# Fitting a nanobody to a helix-turn-helix protein

A tyrosine sits directly after a tryptophan in one helix of our target, a helix-turn-helix domain-containing protein from Burkholderiaceae. The binder is a nanobody with three variable loops, CDR1 to CDR3. All structures and binding effects here come from calculation rather than experiment.

Target sequence: MQTLDKPTVCEQLAISERTLDGWVREGRFPPPVRVGKRCYWAAEAIQTWYAAQFAAQLAFNPSLGRRPTGVPASTKQKTR

Starting nanobody: QVQLVESGGGLVQAGDSLRLSCAASGRGFTILDMAWFRQAPGKEREFVAAISWNFDSTYYADSVRGRFTISKDNAKNTVNLRMNSLKSEDTAIYYCAAFARERYSDDPDFNVDEYWGQGTQVTVSS

Predicted starting complex, target first:
């Protein structure tokens, strides 16, 4: 079983540790296994979580291919 | 910002194959997914295929499953779309898209920025 530590999870999802900790606390993200002060996640659990975010967006919003200013239902586009 | 450059479009006959490529560049962002969309004249843009960058999961629209293959090259930040058994219905402008976040965002929501290429024309004659 491949595991990821907190810095790796944050890098792969482009999130801060504060955001990740909040998501875990709120039940919005898979809980880690805690070994002392360190947290570890099964890579497959994170993959499953991520796939659900993206797949739900595609299944729910069939016009996701709208022009770049479109906002998916489960993901917001930041205007640049 | 993330910038996307598509290549590989052209005019082909039904039954032919074609390979599209899209190179991504930019700093301060992590690419989460890359995808291909297409838009035929008079129609809305539609999803074609996508690949997750860190998890290698691939997704296909039903209309292209079994004929198109999406792949990535991590070293070059490039996504490719190999299109086999092309049909006249595949004629469209093909757009590369990247879904990315600023690194280490404090945003409490999982918001993703969308970036789009200029598009490359694929024309399949019968």
């Amino acid at each position: 079983m491949q595991t990821l530590d907190k810095p790796t999870v944050c890098e792969q999802l482009a999130i801060s540790e504060r955001t990740l900790d909040g998501w875990v606390r709120e039940g919005r993200f898979p809980p880690p296994v805690r070994v002392g002060k360190r947290c570890y996640w099964a890579a497959e659990a994170i993959q499953t979580w991520y796939a659900a975010q993206f797949a739900a967006q595609l299944a729910f919003n069939p016009s996701l291919g709208r022009r770049p200013t479109g906002v998916p239902a489960s993901t917001k586009q930041k205007t640049r | 910002q993330v910038q996307l450059v598509e290549s590989g479009g052209g005019l082909v006959q039904a039954g032919d194959s074609l390979r599209l490529s899209c190179a991504a560049s930019g700093r301060g962002f992590t690419i989460l997914d890359m995808a291909w969309f297409r838009q035929a004249p008079g129609k809305e843009r539609e999803f074609v295929a996508a690949i997750s960058w860190n998890f290698d999961s691939t997704y296909y629209a039903d209309s292209v499953r079994g004929r198109f293959t999406i792949s990535k090259d991590n070293a070059k930040n490039t996504v490719n779309l190999r299109m086999n058994s092309l049909k006249s219905e595949d004629t469209a402008i093909y757009y590369c898209a990247a879904f990315a976040r600023e690194r280490y965002s404090d945003d409490p929501d999982f918001n993703v920025d969308e970036y789009w290429g200029q598009g490359t024309q694929v024309t399949v004659s019968s």

Residues are numbered sequentially along each chain, without an antibody numbering scheme. Every mutation is in the nanobody and is made on the best design so far. The starting design cannot be placed on the target with confidence.

## CDR2 and CDR3

Problem: Step 1 makes E to D at position 114, in CDR3. What does a shorter acid do?

Solution: Computed binding is about unchanged, and the starting design stays. The charge is the same, and neither version docks convincingly.

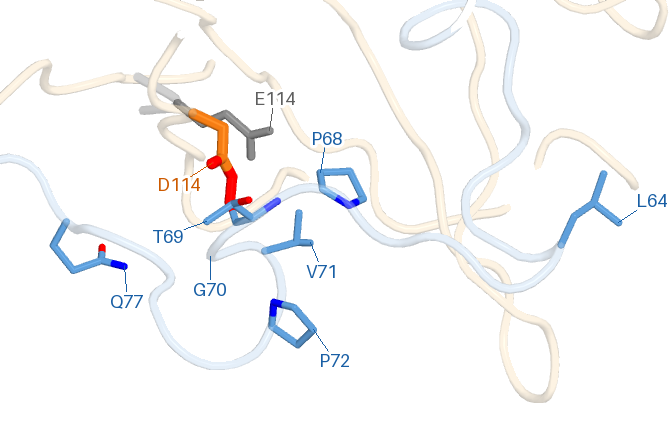
E to D at position 114 near target L64, P68 and Q77, with the old side chain gray, the new one orange and target residues blue. These views use one predicted model apiece and draw its polar contacts as dashes; some don't hold up in repeat predictions, and the text doesn't count them.

Problem: Step 2 combines F to Y at position 55, in CDR2, with R to P at position 103 and Y to W at position 104, in CDR3. How does it fare?

Solution: The set is predicted to impair binding and is dropped. Placement remains uncertain, so no contacts explain why.

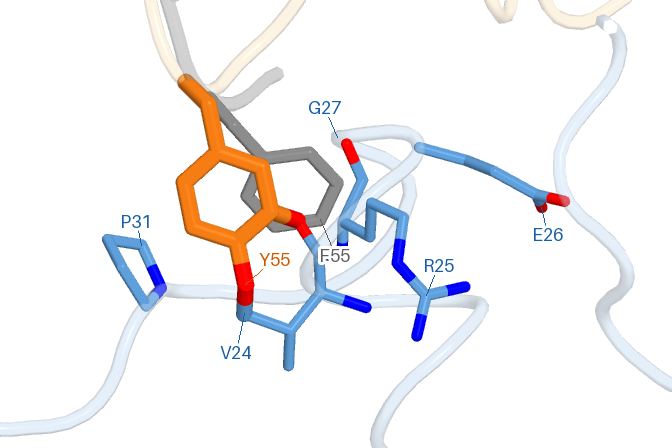
F to Y at position 55, overlaid near target V24, R25 and E26.

Problem: Step 3 makes S to N at position 57, D to T at position 107 and P to R at position 108. What follows?

Solution: The modelled interface improves, and all three are kept. A credible pose appears, with N57 packing against and hydrogen bonding to target Q47. T107 forms a backbone hydrogen bond with target T19, and R108 does so with target W23 and R28. Unlike proline, arginine has a backbone NH to donate, which may contribute, though no mutation is tested alone.

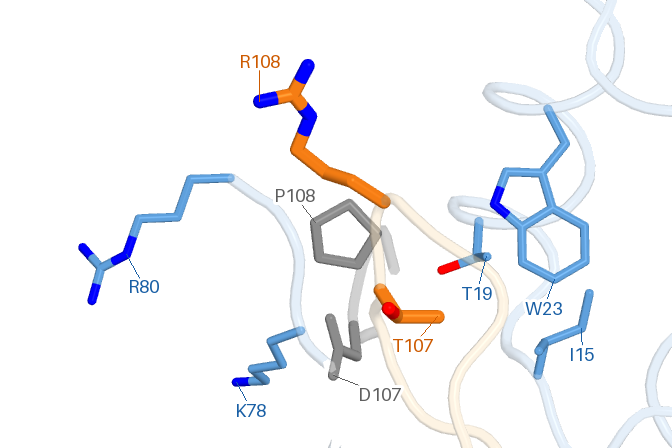
P to R at position 108 and D to T at position 107, near target I15, T19 and W23.

Problem: Step 4 tries F to M at position 55, D to R at position 106 and D to Y at position 109. What is the effect?

Solution: Computed binding goes down sharply, and the set is discarded. The pose becomes unreliable. Beforehand, F55 nestles among target Q12, L13, I46, Q47 and Y50, D106 hydrogen bonds to target S16, and D109 forms a salt bridge with target R28. Losing the ring or either acid could be responsible.

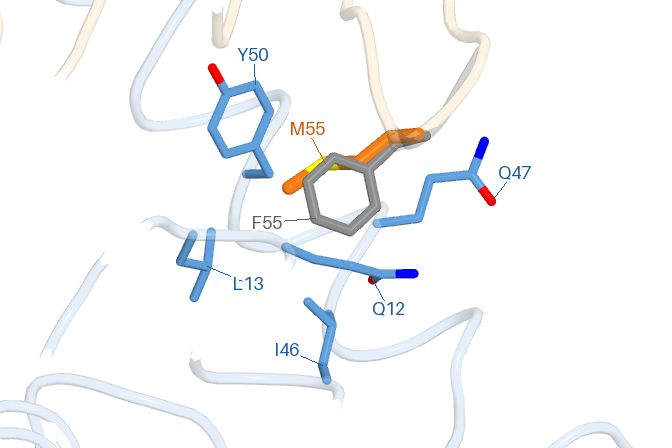
F to M at position 55, overlaid near target Q12, L13, I46, Q47 and Y50.

## The loops around target Y50 and A14

Problem: Step 5 makes only D to G at position 33, in CDR1. What does removing this side chain do?

Solution: It is predicted to be harmful and is not kept. D33 hydrogen bonds to target Y50 and lies against both Y50 and F54. Glycine offers no side chain for either role, which may be why this design no longer docks clearly.

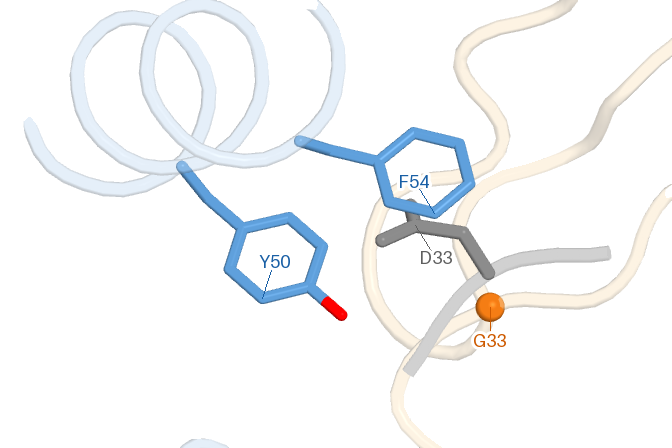
D to G at position 33, beside target Y50 and F54.

Problem: Step 6 makes Y to G at position 104, V to P at position 112 and E to D at position 114. How does the complex respond?

Solution: The trio is predicted to stabilize the complex and is carried forward. G104 gives up the tyrosine's packing on target I15 but keeps the main-chain hydrogen bond with target A14, which needs no side chain. P112 only grazes target Q57, and D114 has no lasting contact. As the pose shifts, binder N57 bonds to the backbone of target Q47 and binder W116 meets target P68. The credit cannot be divided.

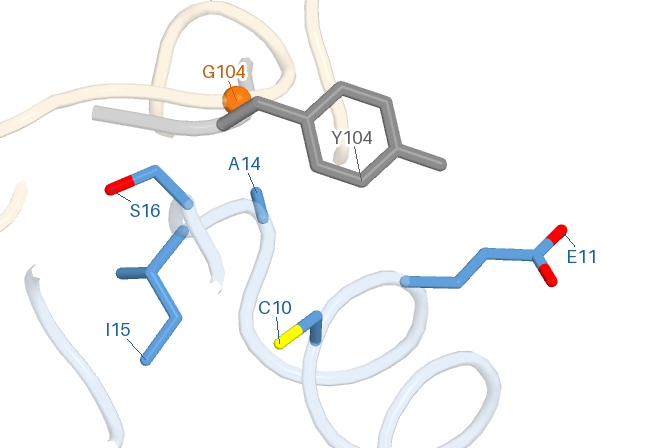
Y to G at position 104, near target A14, I15 and S16.

Problem: Step 7 joins D to G at position 33 with F to Y at position 55 and E to R at position 102. What happens?

Solution: The modelled interface deteriorates badly, so none is adopted. No dependable pose remains. The set removes D33's bond to target Y50, adds a hydroxyl to the closely packed F55, and reverses a charge that only brushes target A14. Any of these could contribute.

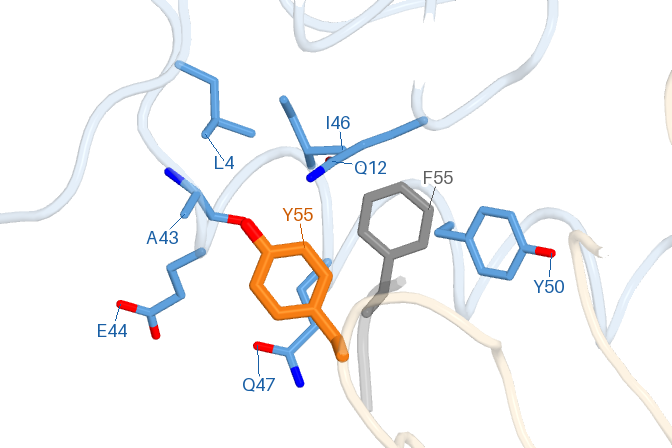
F to Y at position 55, overlaid near target Q12, I46, Q47 and Y50.

Problem: Step 8 makes F to L at position 110 alone. What does leucine do in place of the ring?

Solution: It is predicted to destabilize the complex greatly and is set aside. F110 rests on target W49, Y50 and Q53, and without it the pose is uncertain. The smaller leucine probably covers this aromatic patch less well in this arrangement.

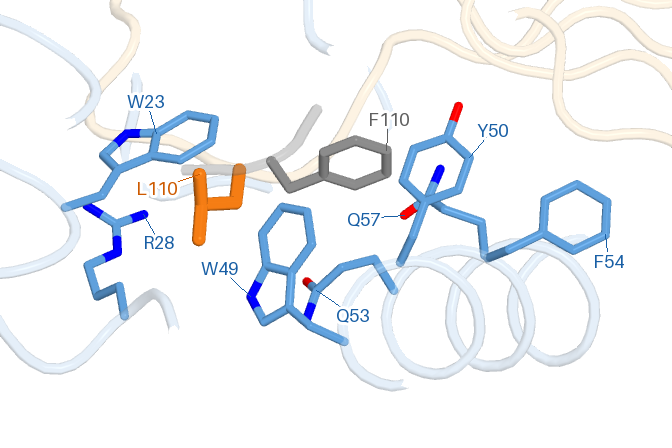
F to L at position 110, near target W23, W49, Y50 and Q53.

Problem: Step 9 brings together D to G at position 33, F to Y at position 55 and F to L at position 110. What is the result?

Solution: Computed binding goes up, and this becomes the best design so far. The nanobody shifts: L110 lies against target W23, R28 and W49, G33 skims target Y50 and F54, and Y55 packs only on target Q47. Binder A50, S52 and Y59 gain contacts with target L58, F54 and the A51 backbone, respectively. Binder N57 loses its bond to the target Q47 backbone, R108 its bond to target W23, and W116 its contact with target P68.

The mutations at 33 and 110 are each predicted to be harmful alone. Perhaps the smaller residues together permit a fit that neither allows separately, though Y55 may also play a part.

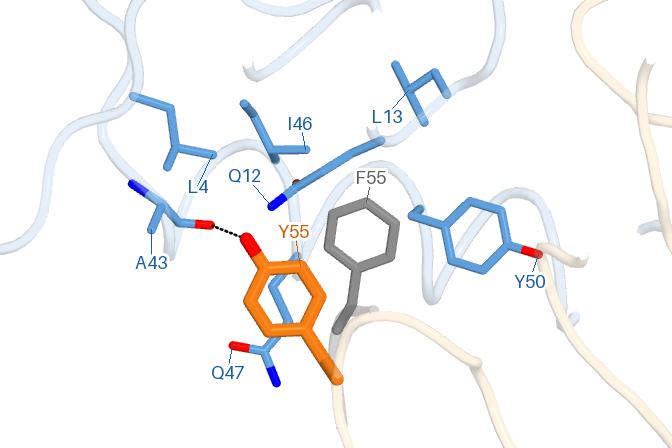
F to Y at position 55, near target Q12, L13, I46, Q47 and Y50.

Problem: Step 10 makes G to Y at position 33, G to L at position 104 and D to L at position 113. How do these hydrophobic side chains fare?

Solution: They are predicted to impair binding severely and are dropped. Docking becomes unclear. The glycines lie near target Y50 and F54 and against target A14, where added bulk may not fit. Leucine also cannot keep D113's salt bridge with target K76.

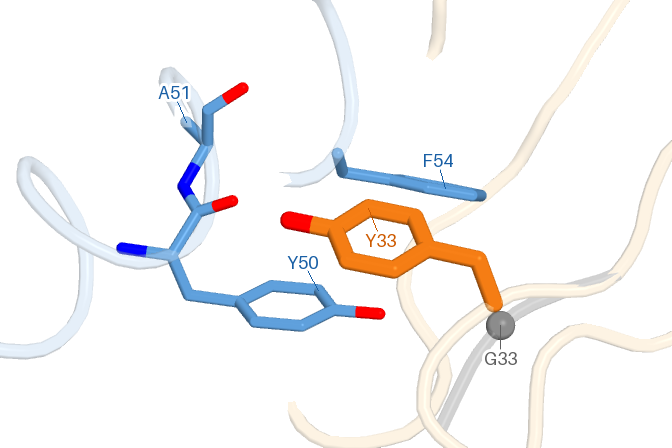
G to Y at position 33, overlaid near target Y50, A51 and F54.

Problem: Step 11 tries A to F at position 35, L to I at position 110 and N to R at position 111. What changes?

Solution: Computed binding goes down steeply, and the best design so far stands. The variant has no trustworthy placement. A35 just reaches target L58 and N111 packs on target Q57, so larger residues may crowd that helix. Isoleucine, branching nearer the backbone, may also fit target W23 and W49 differently.

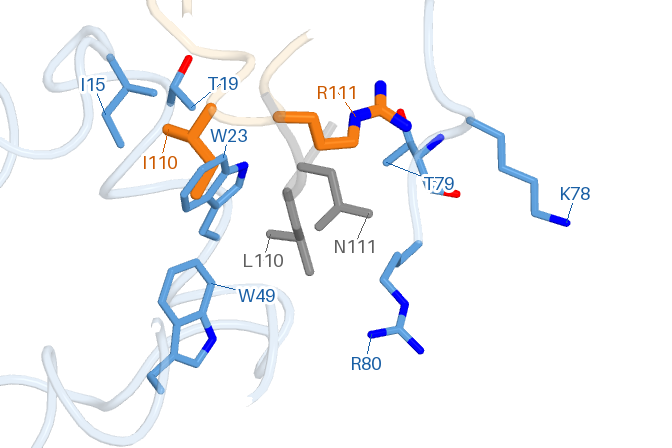
L to I at position 110 and N to R at position 111, overlaid near target T19, W23 and W49.

Problem: Step 12 makes G to E at position 33, Y to W at position 55 and G to L at position 104. What is the outcome?

Solution: The set is predicted to be very harmful and is rejected. The pose is again uncertain. As in step 10, both glycines gain side chains, and here a larger ring also replaces the one against target Q47. Crowding is a plausible cause, but where is unresolved.

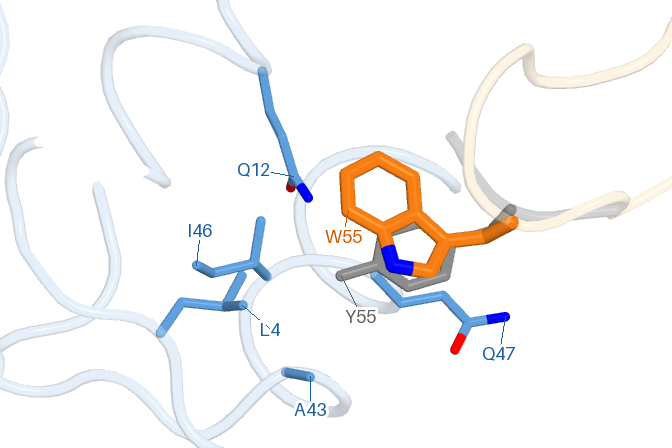
Y to W at position 55, overlaid near target Q12, I46 and Q47.

## The rim of the interface

Problem: Step 13 makes W to M at position 53, in CDR2. Does it matter?

Solution: The mutation is predicted to improve binding and is kept. Neither residue touches the target consistently, so direct contacts do not explain the gain. An effect on the shape of CDR2 is possible.

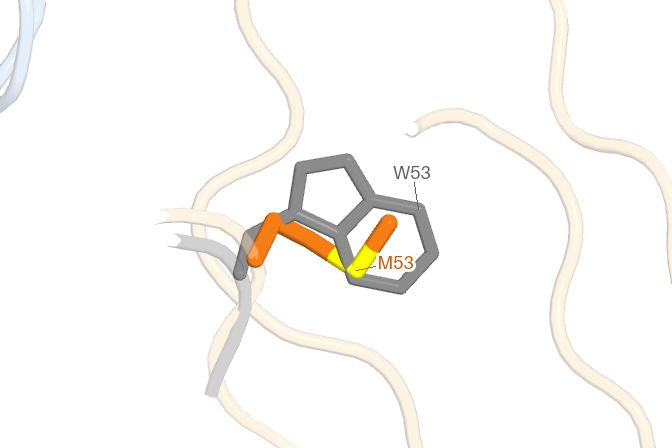
W to M at position 53, with no target residue close enough to draw.

Problem: Step 14 makes R to K at position 103. What does exchanging these basic residues do?

Solution: It is predicted to be harmless but no real gain, so R103 stays. Both residues carry a positive charge and only brush target A14.

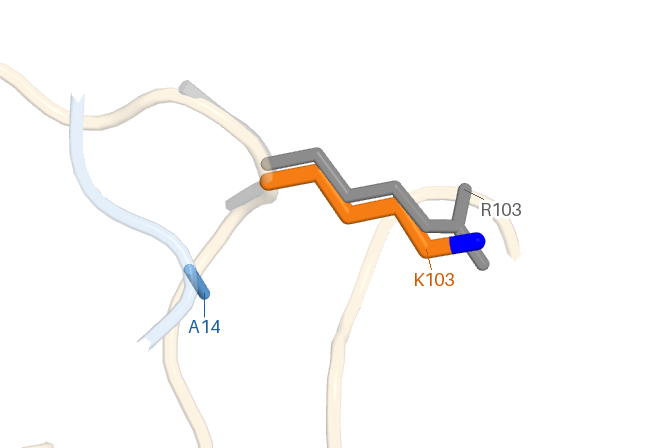
R to K at position 103, beside target A14.

## CDR3 and its neighbours across the target face

Problem: Step 15 combines Y to W at position 55, R to G at position 101 and D to Y at position 106. What results?

Solution: The modelled interface deteriorates markedly, and the set is dropped. No convincing pose survives. In the best design so far, Y55 now packs among target Q12, L13, I46, Q47 and Y50 and hydrogen bonds to Q12, a fit tryptophan may not match. R101 bonds to the target L13 backbone and covers target A14 and I15, while D106 bonds to target S16. All three roles are put at risk together.

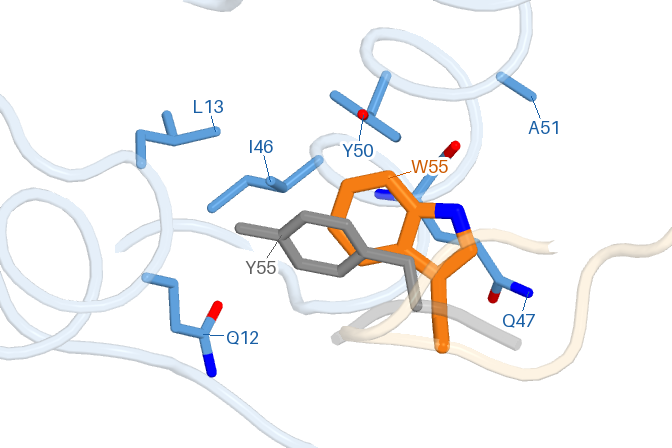
Y to W at position 55, overlaid near target Q12, L13, Q47 and Y50.

Problem: Step 16 makes E to R at position 102, R to S at position 108 and P to V at position 112. How does the design respond?

Solution: The trio is predicted to destabilize the complex substantially and is not retained. S108 keeps the backbone hydrogen bond with target R28 but loses the salt bridge to target E26, one likely cost. V112 packs on target Q57 in place of a backbone hydrogen bond, and binder N57 leaves target A51. R102, like the glutamate, hardly reaches target A14.

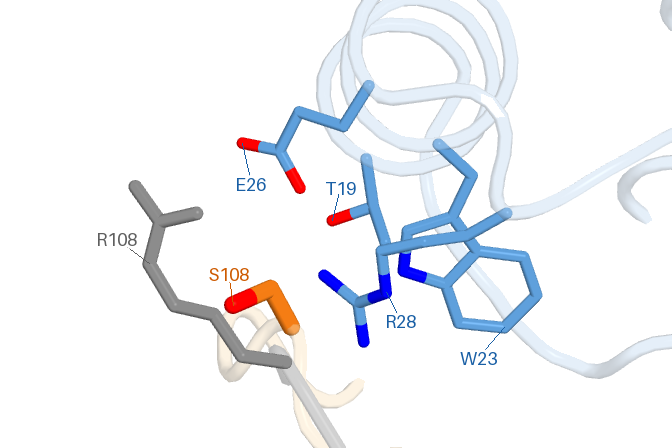
R to S at position 108, near target W23, E26 and R28.

Problem: Step 17 makes only F to L at position 99, in CDR3. What is the effect?

Solution: Computed binding goes down a long way, so F99 stays. Leucine still touches target F54, Q57 and L58, while binder Y59 gains packing on target A51 and binder L32 loses it on target Y50. These changes explain little of so large a drop. The flat ring may simply fill the space better.

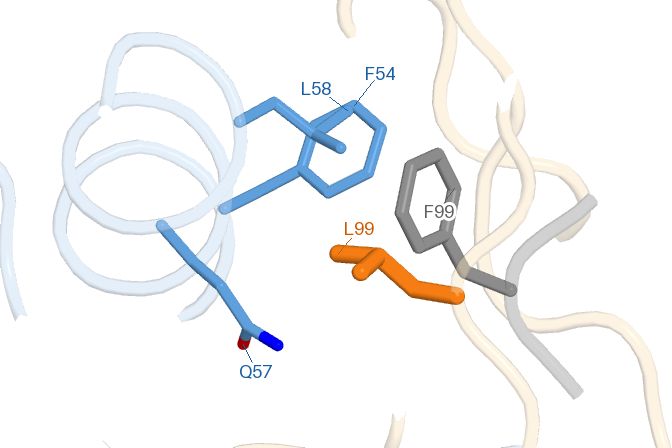
F to L at position 99, beside target F54, Q57 and L58.

Problem: Step 18 makes L to I at position 32, R to P at position 101 and D to M at position 106. What happens?

Solution: The set is predicted to impair binding heavily and is discarded. Placement turns unreliable. L32 packs on target L13 and Y50, where isoleucine may sit differently. Proline and methionine also lack the polar side chains with which R101 and D106 could bond to target L13 and S16, echoing step 15.

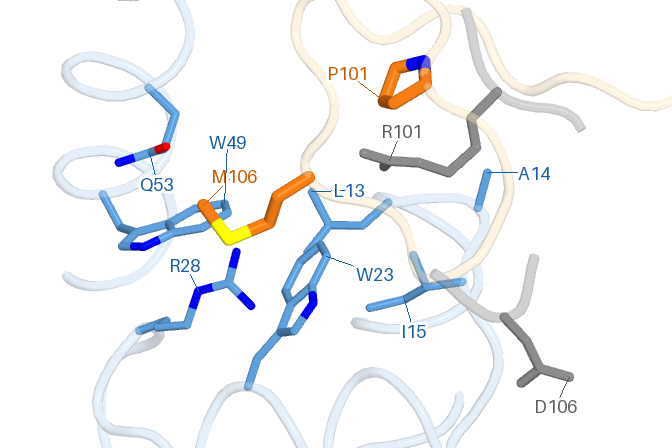
D to M at position 106 and R to P at position 101, overlaid near target L13, A14 and I15.

## The whole interface

The overall best design comes from step 13 and carries the mutations of steps 3, 6, 9 and 13. It docks confidently and is predicted to bind far better than the start.

Final nanobody: QVQLVESGGGLVQAGDSLRLSCAASGRGFTILGMAWFRQAPGKEREFVAAISMNYDNTYYADSVRGRFTISKDNAKNTVNLRMNSLKSEDTAIYYCAAFARERGSDTRDLNPDDYWGQGTQVTVSS

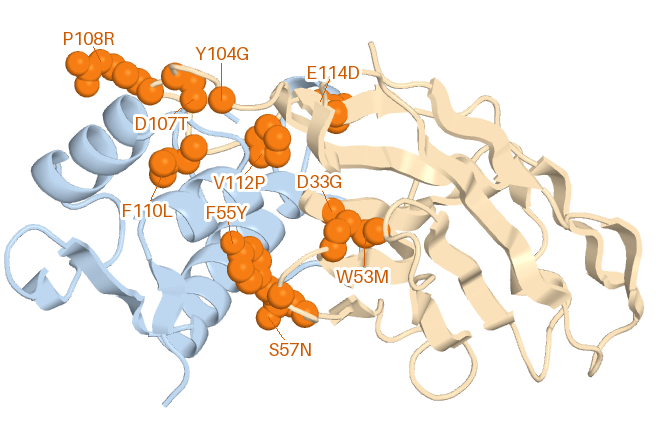
The final complex, with the target pale blue, the binder pale orange and side chains that differ from the start as orange spheres.

The predictions favor hydrophobic cover along the target helix bearing Y50, F54 and L58. The clearest case is the binder's aromatic F99, joined by L32, A50, Y59 and framework residues F37 and F47. Binder Y55 fills the site between target Q12 and Y50, and L110 lies against target W23 and W49.

Around this core, the models favor polar partners: binder R101 for the target L13 backbone, D106 for target S16 and R108 for target E26. Binder residues 104, 105 and 107 add backbone hydrogen bonds with target A14, S16 and T19.

The predictions argue against shrinking F99 and, less certainly because those mutations come in groups, against enlarging G33 and G104, putting tryptophan at 55 or removing those polar side chains. They also favor judging mutations in context, since glycine at 33 and leucine at 110 appear in an improved design only together.